The starting design was a nanobody (VHH) modelled against a bacterial DUF4286 family protein, with all three CDRs gathered around one helical stretch of the target and the framework reaching the surface beside it.

Target sequence: MLSYEVTVKVRTDLQAAFERYMREKHIPEIWDTLCFTFIQFEQNEEGHFRTCYQTPKRADYDRYIAAHANALRADFMQHFPDGCEVSRQVFESKQEWRINQ

Starting nanobody: QVQLVESGGGLVQPGGSLRLSCVASGFTFSSAGNRRIGWFRQAPGKEREGLSLIRVSGGGKTSYSDSVKGRFTISRDNAKNTVYLQMNSLKPEDTAVYYCVALLFTSTKPAEYWGQGTQVTVSS

In silico complex, binder last:
Amino acid sequence: MLSYEVTVKVRTDLQAAFERYMREKHIPEIWDTLCFTFIQFEQNEEGHFRTCYQTPKRADYDRYIAAHANALRADFMQHFPDGCEVSRQVFESKQEWRINQ
Amino acid sequence: QVQLVESGGGLVQPGGSLRLSCVASGFTFSSAGNRRIGWFRQAPGKEREGLSLIRVSGGGKTSYSDSVKGRFTISRDNAKNTVYLQMNSLKPEDTAVYYCVALLFTSTKPAEYWGQGTQVTVSS
Repeated sequence: MLSYEVTVKVRTDLQAAFERYMREKHIPEIWDTLCFTFIQFEQNEEGHFRTCYQTPKRADYDRYIAAHANALRADFMQHFPDGCEVSRQVFESKQEWRINQ
Repeated sequence: QVQLVESGGGLVQPGGSLRLSCVASGFTFSSAGNRRIGWFRQAPGKEREGLSLIRVSGGGKTSYSDSVKGRFTISRDNAKNTVYLQMNSLKPEDTAVYYCVALLFTSTKPAEYWGQGTQVTVSS
């Protein structure tokens, strides 16, 4: 399982608009690419956001980057031209434990 | 409460066709523009794979994974609250449990609902 993590530090006055944009446009459009099988959207106590996109196939992540990422990032920049600091990391899942599994 | 019921699975020969149906209840297709229904599958020992999505309002924009594009066609019948997956040119690697999934991004309910699944077996 590959995890693509995007963290966004969002200027306080933009946080409500960013959360709405992510929930109503950006994440739905990423789902439409069919590159990922799991998406989790989170916010910390400082109001910074984390989105985790997961796929079992590295090839689907590679297809997302090659075919979709530029357009989705351009749409993000059109809506939030400033006030956001974005970082991106890729992880390979090693182990997961769940209490009621 | 939202429910999704799949049907139309079964055993089919390589090169054959099947049509899956997903009947939705607990919401209507025309009531919101930010809703998708689609199909995922899971083969034994493999992770889930997204196959196709359709927006169930407006013009009905569709999406397909590369693995099924050109062979599978998603469609809807809003009067019956039903989504279909027409599967043509079936291959042994299409053998899996097929799940209907509803993605409701602006609902006051959980954003994701899964059906119970229907088995598709492609074998000579």

All structures and effects described here come from a structure prediction model, and real binding may differ. Residues are numbered sequentially along each chain, not by an antibody scheme.

From CDR3, F105 lay against target P28 and W31, and L103 also met W31. R36 of CDR1 and R55 of CDR2 both formed salt bridges with target D32, while binder L53 covered target L34. Binder N34 and S63 hydrogen-bonded to the target backbone at E24 and D32, respectively. In the framework, E47 rested on target P56, E49 paired with target K57, and D66 paired with target R63. Each mutant was made from and compared with the baseline, meaning the best design up to that point.

The first mutant combined R35V in CDR1 with T106S in CDR3. Neither original residue had a lasting contact with the target. The pair was predicted to bind much more tightly and became the baseline. V35 still made no steady contact, S106 grazed target R23, and binder L53 now reached target W31. The loops may have settled into a better shape, but neither mutation could be credited alone.

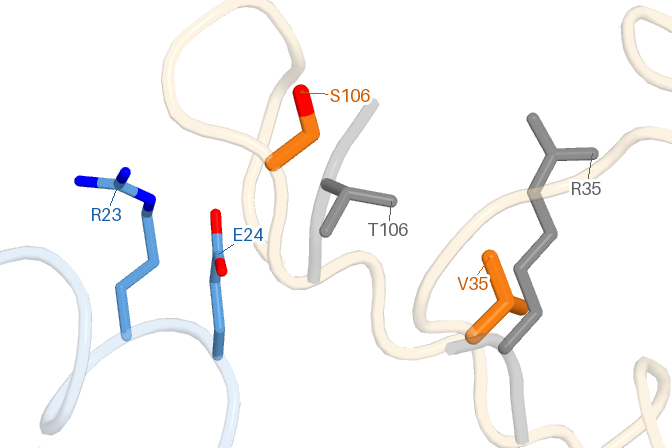
R35V and T106S near target R23 and E24, with old side chains in gray, new ones in orange and target residues in blue. In every panel, a dashed line is a polar contact in that particular model; the description keeps to bonds found in a majority of the models.

R36L was paired with S107F. Binder R36 had lain against target P28 and D32, forming a salt bridge with the latter, while S107 in CDR3 only brushed target R23. Expected affinity was about unchanged, and the baseline stayed. L36 kept the P28 contact but lost the bridge. Meanwhile, binder F107 and F105 leaned on target R23, and binder K61 paired with D32, gains that may have offset the loss.

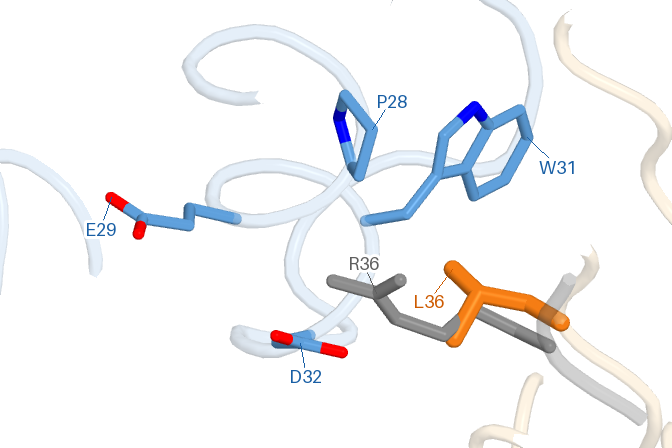
R36L beside target P28, E29, W31 and D32.

F105L changed the CDR3 phenylalanine that covered target P28 and W31. It was predicted to destabilize the complex severely. The nanobody could no longer be placed reliably, so its new contacts were unknown. Leucine is hydrophobic too, but probably could not replace a flat ring against proline and tryptophan.

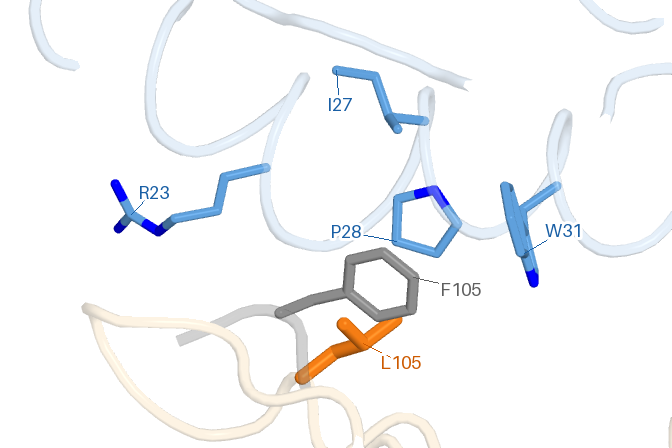
F105L with target R23, I27, P28 and W31.

F105Y added a hydroxyl to the same ring over target P28 and W31. Much weaker binding was predicted, and no dependable binding arrangement emerged. An aromatic ring alone was apparently insufficient. The hydroxyl may have lacked room, or been shielded from water without a hydrogen-bond partner.

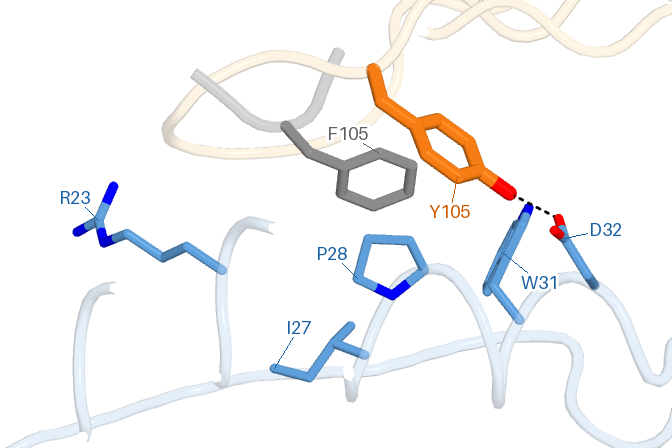
F105Y among target R23, I27, P28, W31 and D32.

Another mutant joined R36Y, at an arginine paired with target D32, to F105Q, at the ring on target P28 and W31. Together they were expected to reduce affinity greatly. The binding geometry became uncertain, plausibly because a charge pair and a nonpolar contact were disturbed at once.

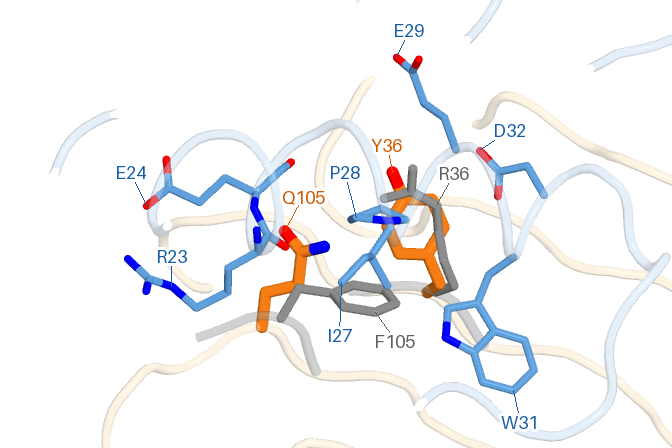
R36Y and F105Q laid onto the earlier design's pose, near target P28, W31 and D32.

R55Y replaced the CDR2 arginine that formed the other salt bridge to target D32. This was expected to hurt badly, and the model found no convincing placement. Tyrosine can donate a hydrogen bond, but it is neutral and stiffer than arginine, which likely made it a poor partner for the carboxylate.

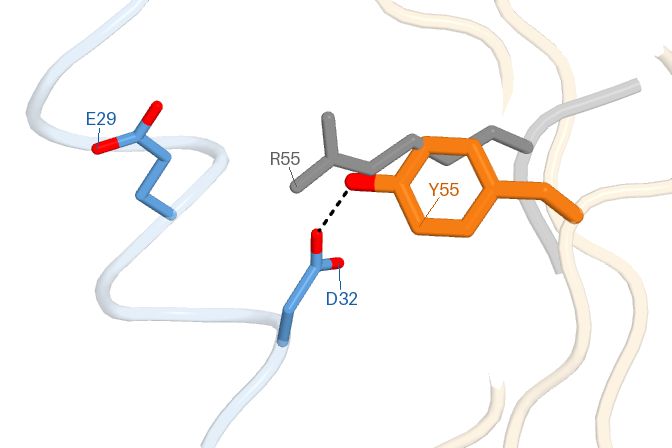
R55Y beside target E29 and D32.

N34E and L103Y altered the asparagine bonded to the backbone of target E24 and the leucine against target W31. The mutant was predicted to bind far more weakly. Y103 still met W31, but E34 only skimmed E24, and target D32 lost both its bridge to binder R55 and its packing with binder S63. Repulsion between the glutamates, or the bulk of tyrosine, could have shifted the nanobody.

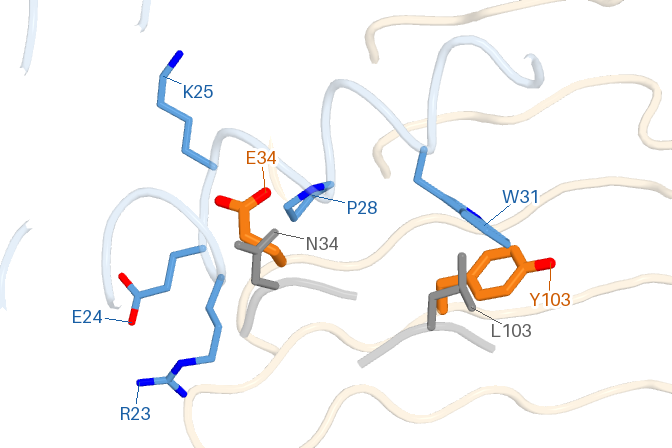
N34E and L103Y with target E24, P28 and W31.

F105V put a small, branched side chain in place of the ring spanning target P28 and W31. The mutation was expected to reduce affinity. V105 reached P28 alone, binder L53 came off W31, and binder S63 no longer nestled against target D32. Valine seemed too short to cover the patch, loosening its neighbors as well.

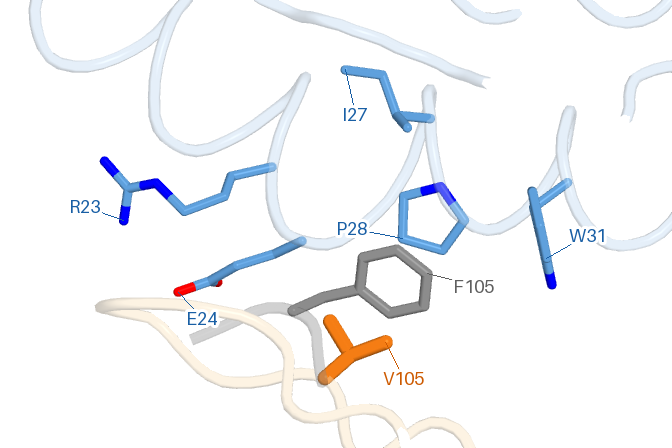
F105V near target R23, I27, P28 and W31.

F105D brought a negative charge to that same contact with target P28 and W31. It was predicted to destabilize the complex strongly, leaving no trustworthy pose. Stripping water from a carboxylate is costly, and this nonpolar patch presumably offered little in return.

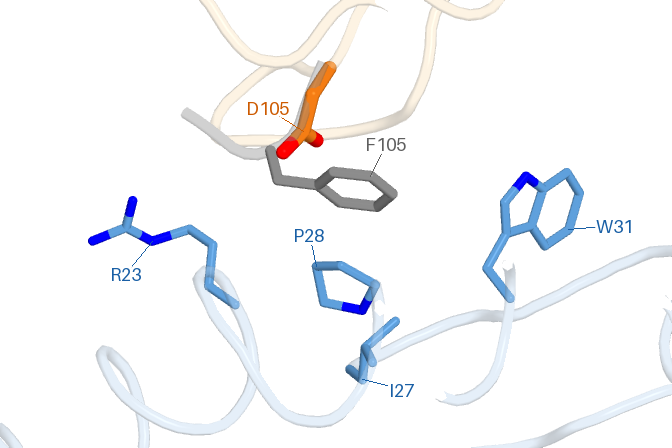
F105D with target R23, I27, P28 and W31.

R55N and F105Y together changed a salt-bridge partner of target D32 and the ring over target P28 and W31. The prediction was for far weaker binding, with the nanobody's position unresolved. F105Y had done as much alone, so the effect of R55N could not be separated.

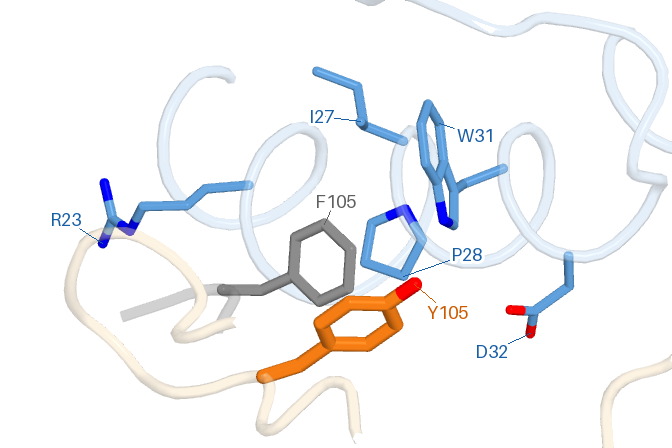
F105Y from the double mutant, with target P28, W31 and D32.

A32S added a hydroxyl to a CDR1 alanine that had no regular contact with the target. Predicted binding was essentially the same, and the mutation was not kept. Binder S32 also stayed clear of the target, which probably explained the tolerance.

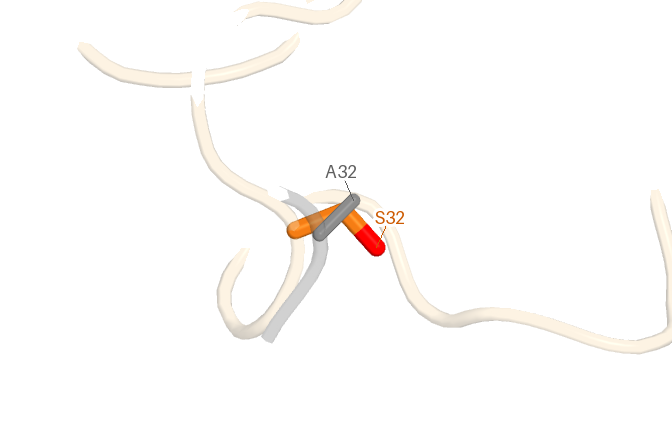
A32S, with no target residue close enough to be drawn.

N34K placed a lysine where asparagine had hydrogen-bonded to the backbone of target E24. This mutant was predicted to bind more weakly. K34 hardly reached E24, and a new contact between binder F40 and target W31 did not compensate. A positive charge near glutamate looks attractive, but the original bond was to the backbone and probably depended on asparagine's length and geometry.

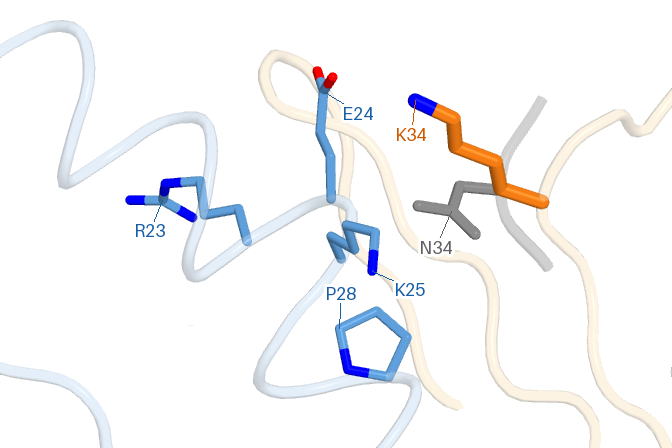
N34K beside target R23, E24, K25 and P28.

R36N came with F105L, shortening the arginine on target P28 and D32 and replacing the ring on target P28 and W31. The combination was expected to hurt greatly, and no clear docking emerged. Since F105L alone had behaved similarly, this said little about asparagine at binder position 36.

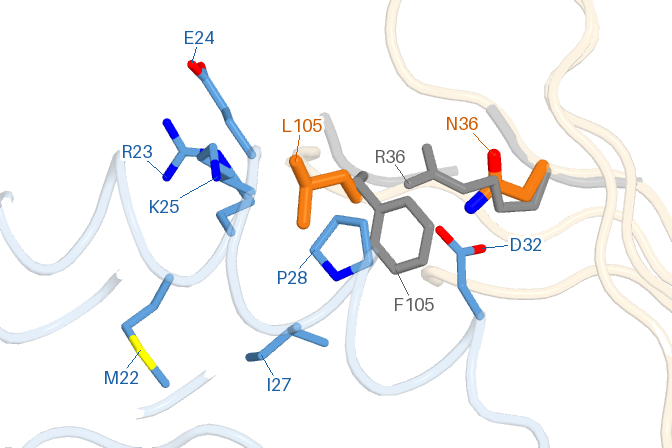
R36N and F105L laid onto the earlier design's pose, near target R23, I27, P28 and D32.

Within CDR1, N34D and R36K changed the residues bonded to the target's E24 backbone and D32 side chain. They were predicted to destabilize the complex substantially, and contacts could not be assigned with confidence. Both swaps look conservative, yet aspartate lacks asparagine's hydrogen-bond donor and lysine lacks arginine's broad guanidinium group. Either difference could have mattered.

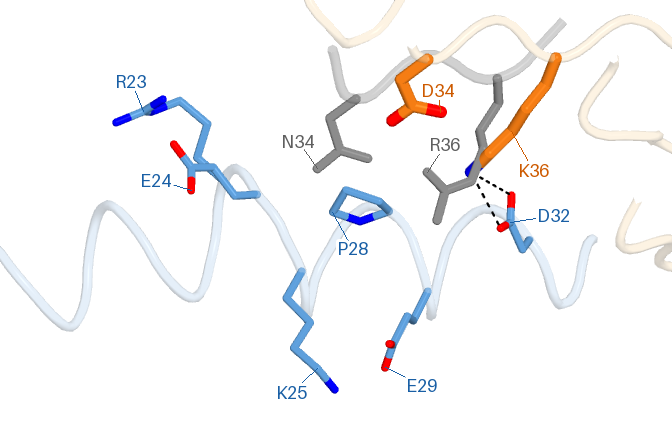
N34D and R36K with target E24, P28 and D32.

L103N and F105I changed both CDR3 residues lying on target W31, the second of which also covered target P28. Reduced affinity was expected. N103 hydrogen-bonded to W31, I105 kept only P28, and binder L53 packed against target D32 as binder S63 ceased to. The new hydrogen bond apparently did not repay the lost nonpolar cover on the tryptophan.

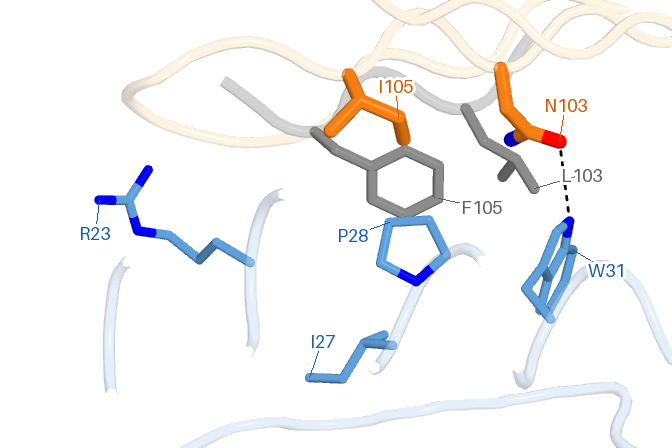
L103N and F105I near target R23, I27, P28 and W31.

I37M exchanged a CDR1 isoleucine, which had no persistent target contact, for flexible methionine. It was predicted to stabilize the complex and joined R35V and T106S in the baseline. M37 made no steady contact either, so the contacts did not explain the gain. Altered packing within the nanobody, next to R36, was one possibility.

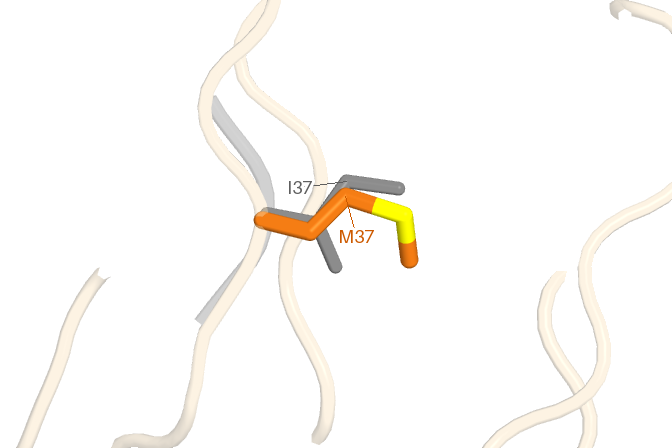
I37M, with no target residue near enough to be shown.

L53Y enlarged the CDR2 leucine that sat against target W31 and L34. Affinity was expected to be sharply reduced. No reliable complex was modelled, suggesting that the longer, polar-tipped ring did not fit the space leucine had filled.

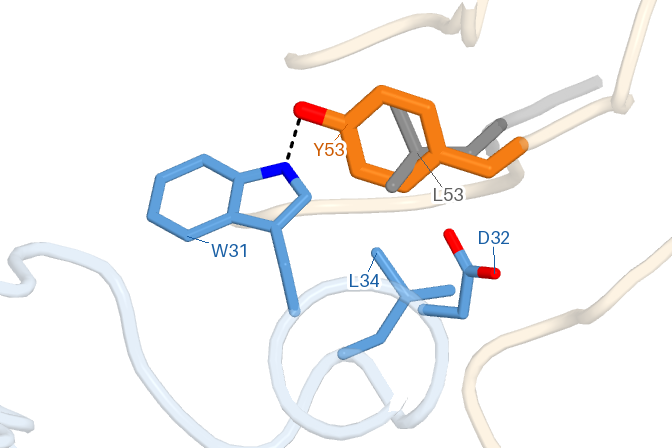
L53Y beside target W31, D32 and L34.

R36H and R55K replaced both arginines paired with target D32. The mutant was predicted to bind much more weakly. H36 touched target P28 and hydrogen-bonded to D32, but K55 had no stable contact, and binder S63 came away from target L34. Losing both salt bridges was the likely cost, as histidine is mostly neutral and lysine has less reach than arginine.

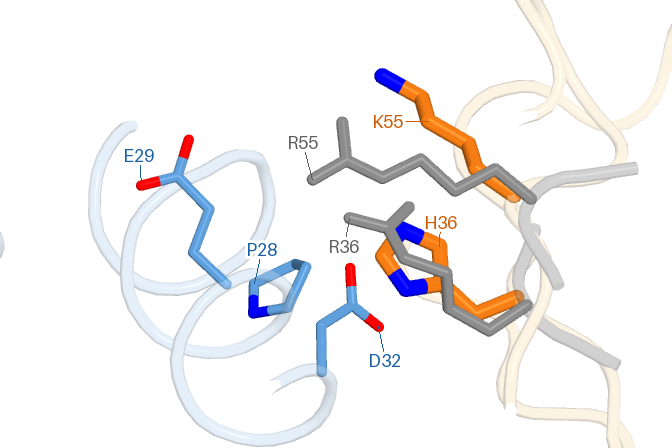
R36H and R55K with target P28, E29 and D32.

L104F changed the CDR3 leucine between L103 and F105, which had no consistent target contact of its own. The mutation was expected to enhance affinity and was carried forward. F104 did not engage the target either, but binder F105 gained a contact with target R23 while binder P110 lost one. The larger side chain may have adjusted how the loop presented F105.

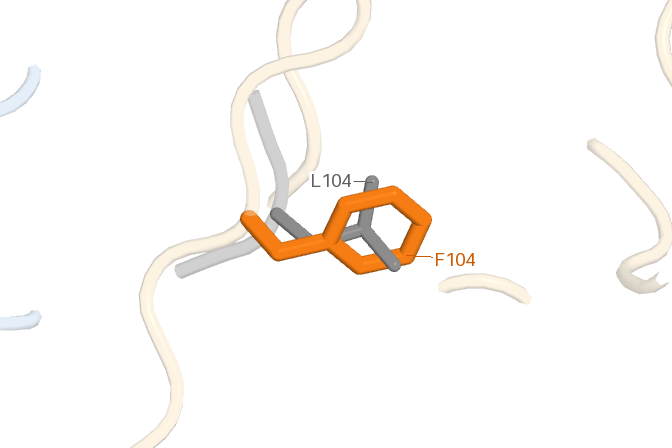
L104F, with no target residue within drawing range.

The best design overall carried R35V, I37M, L104F and T106S. It was predicted to bind far more tightly than the start, with a confidently modelled interface.

Final nanobody: QVQLVESGGGLVQPGGSLRLSCVASGFTFSSAGNVRMGWFRQAPGKEREGLSLIRVSGGGKTSYSDSVKGRFTISRDNAKNTVYLQMNSLKPEDTAVYYCVALFFSSTKPAEYWGQGTQVTVSS

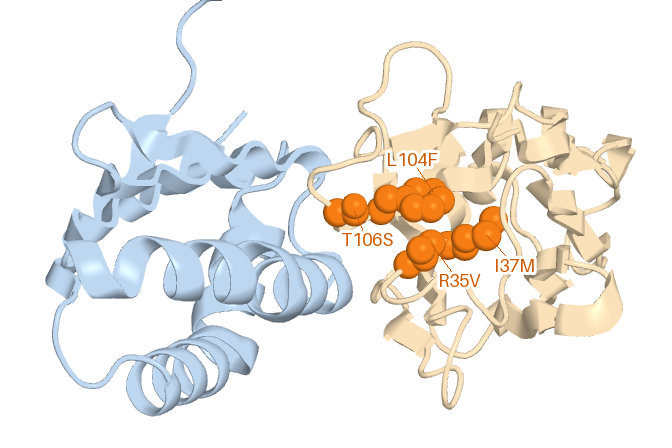
The whole final complex, with the target in pale blue, the nanobody in pale orange and the side chains that differ from the start as orange spheres.

For this target, the predictions favored closely fitted nonpolar cover on P28, W31 and L34, with positive charge beside D32. On the binder, that meant phenylalanine at 105, leucines at 53 and 103, and arginines at 55 and 36, although R36 was replaceable in one mutant where K61 took up the salt bridge. Asparagine was favored at binder position 34 for its bond to the target's E24 backbone. Framework E47, E49, S63 and D66 completed the interface but were never varied.

The predictions argued against smaller, polar or charged replacements for binder F105, and even against tyrosine there. They also disfavored tyrosine at 53 or 55, a charge at 34, and replacing both arginines together. The predicted gains came from keeping the main contact residues and changing their neighbors in CDR1 and CDR3, which touched the target little or not at all.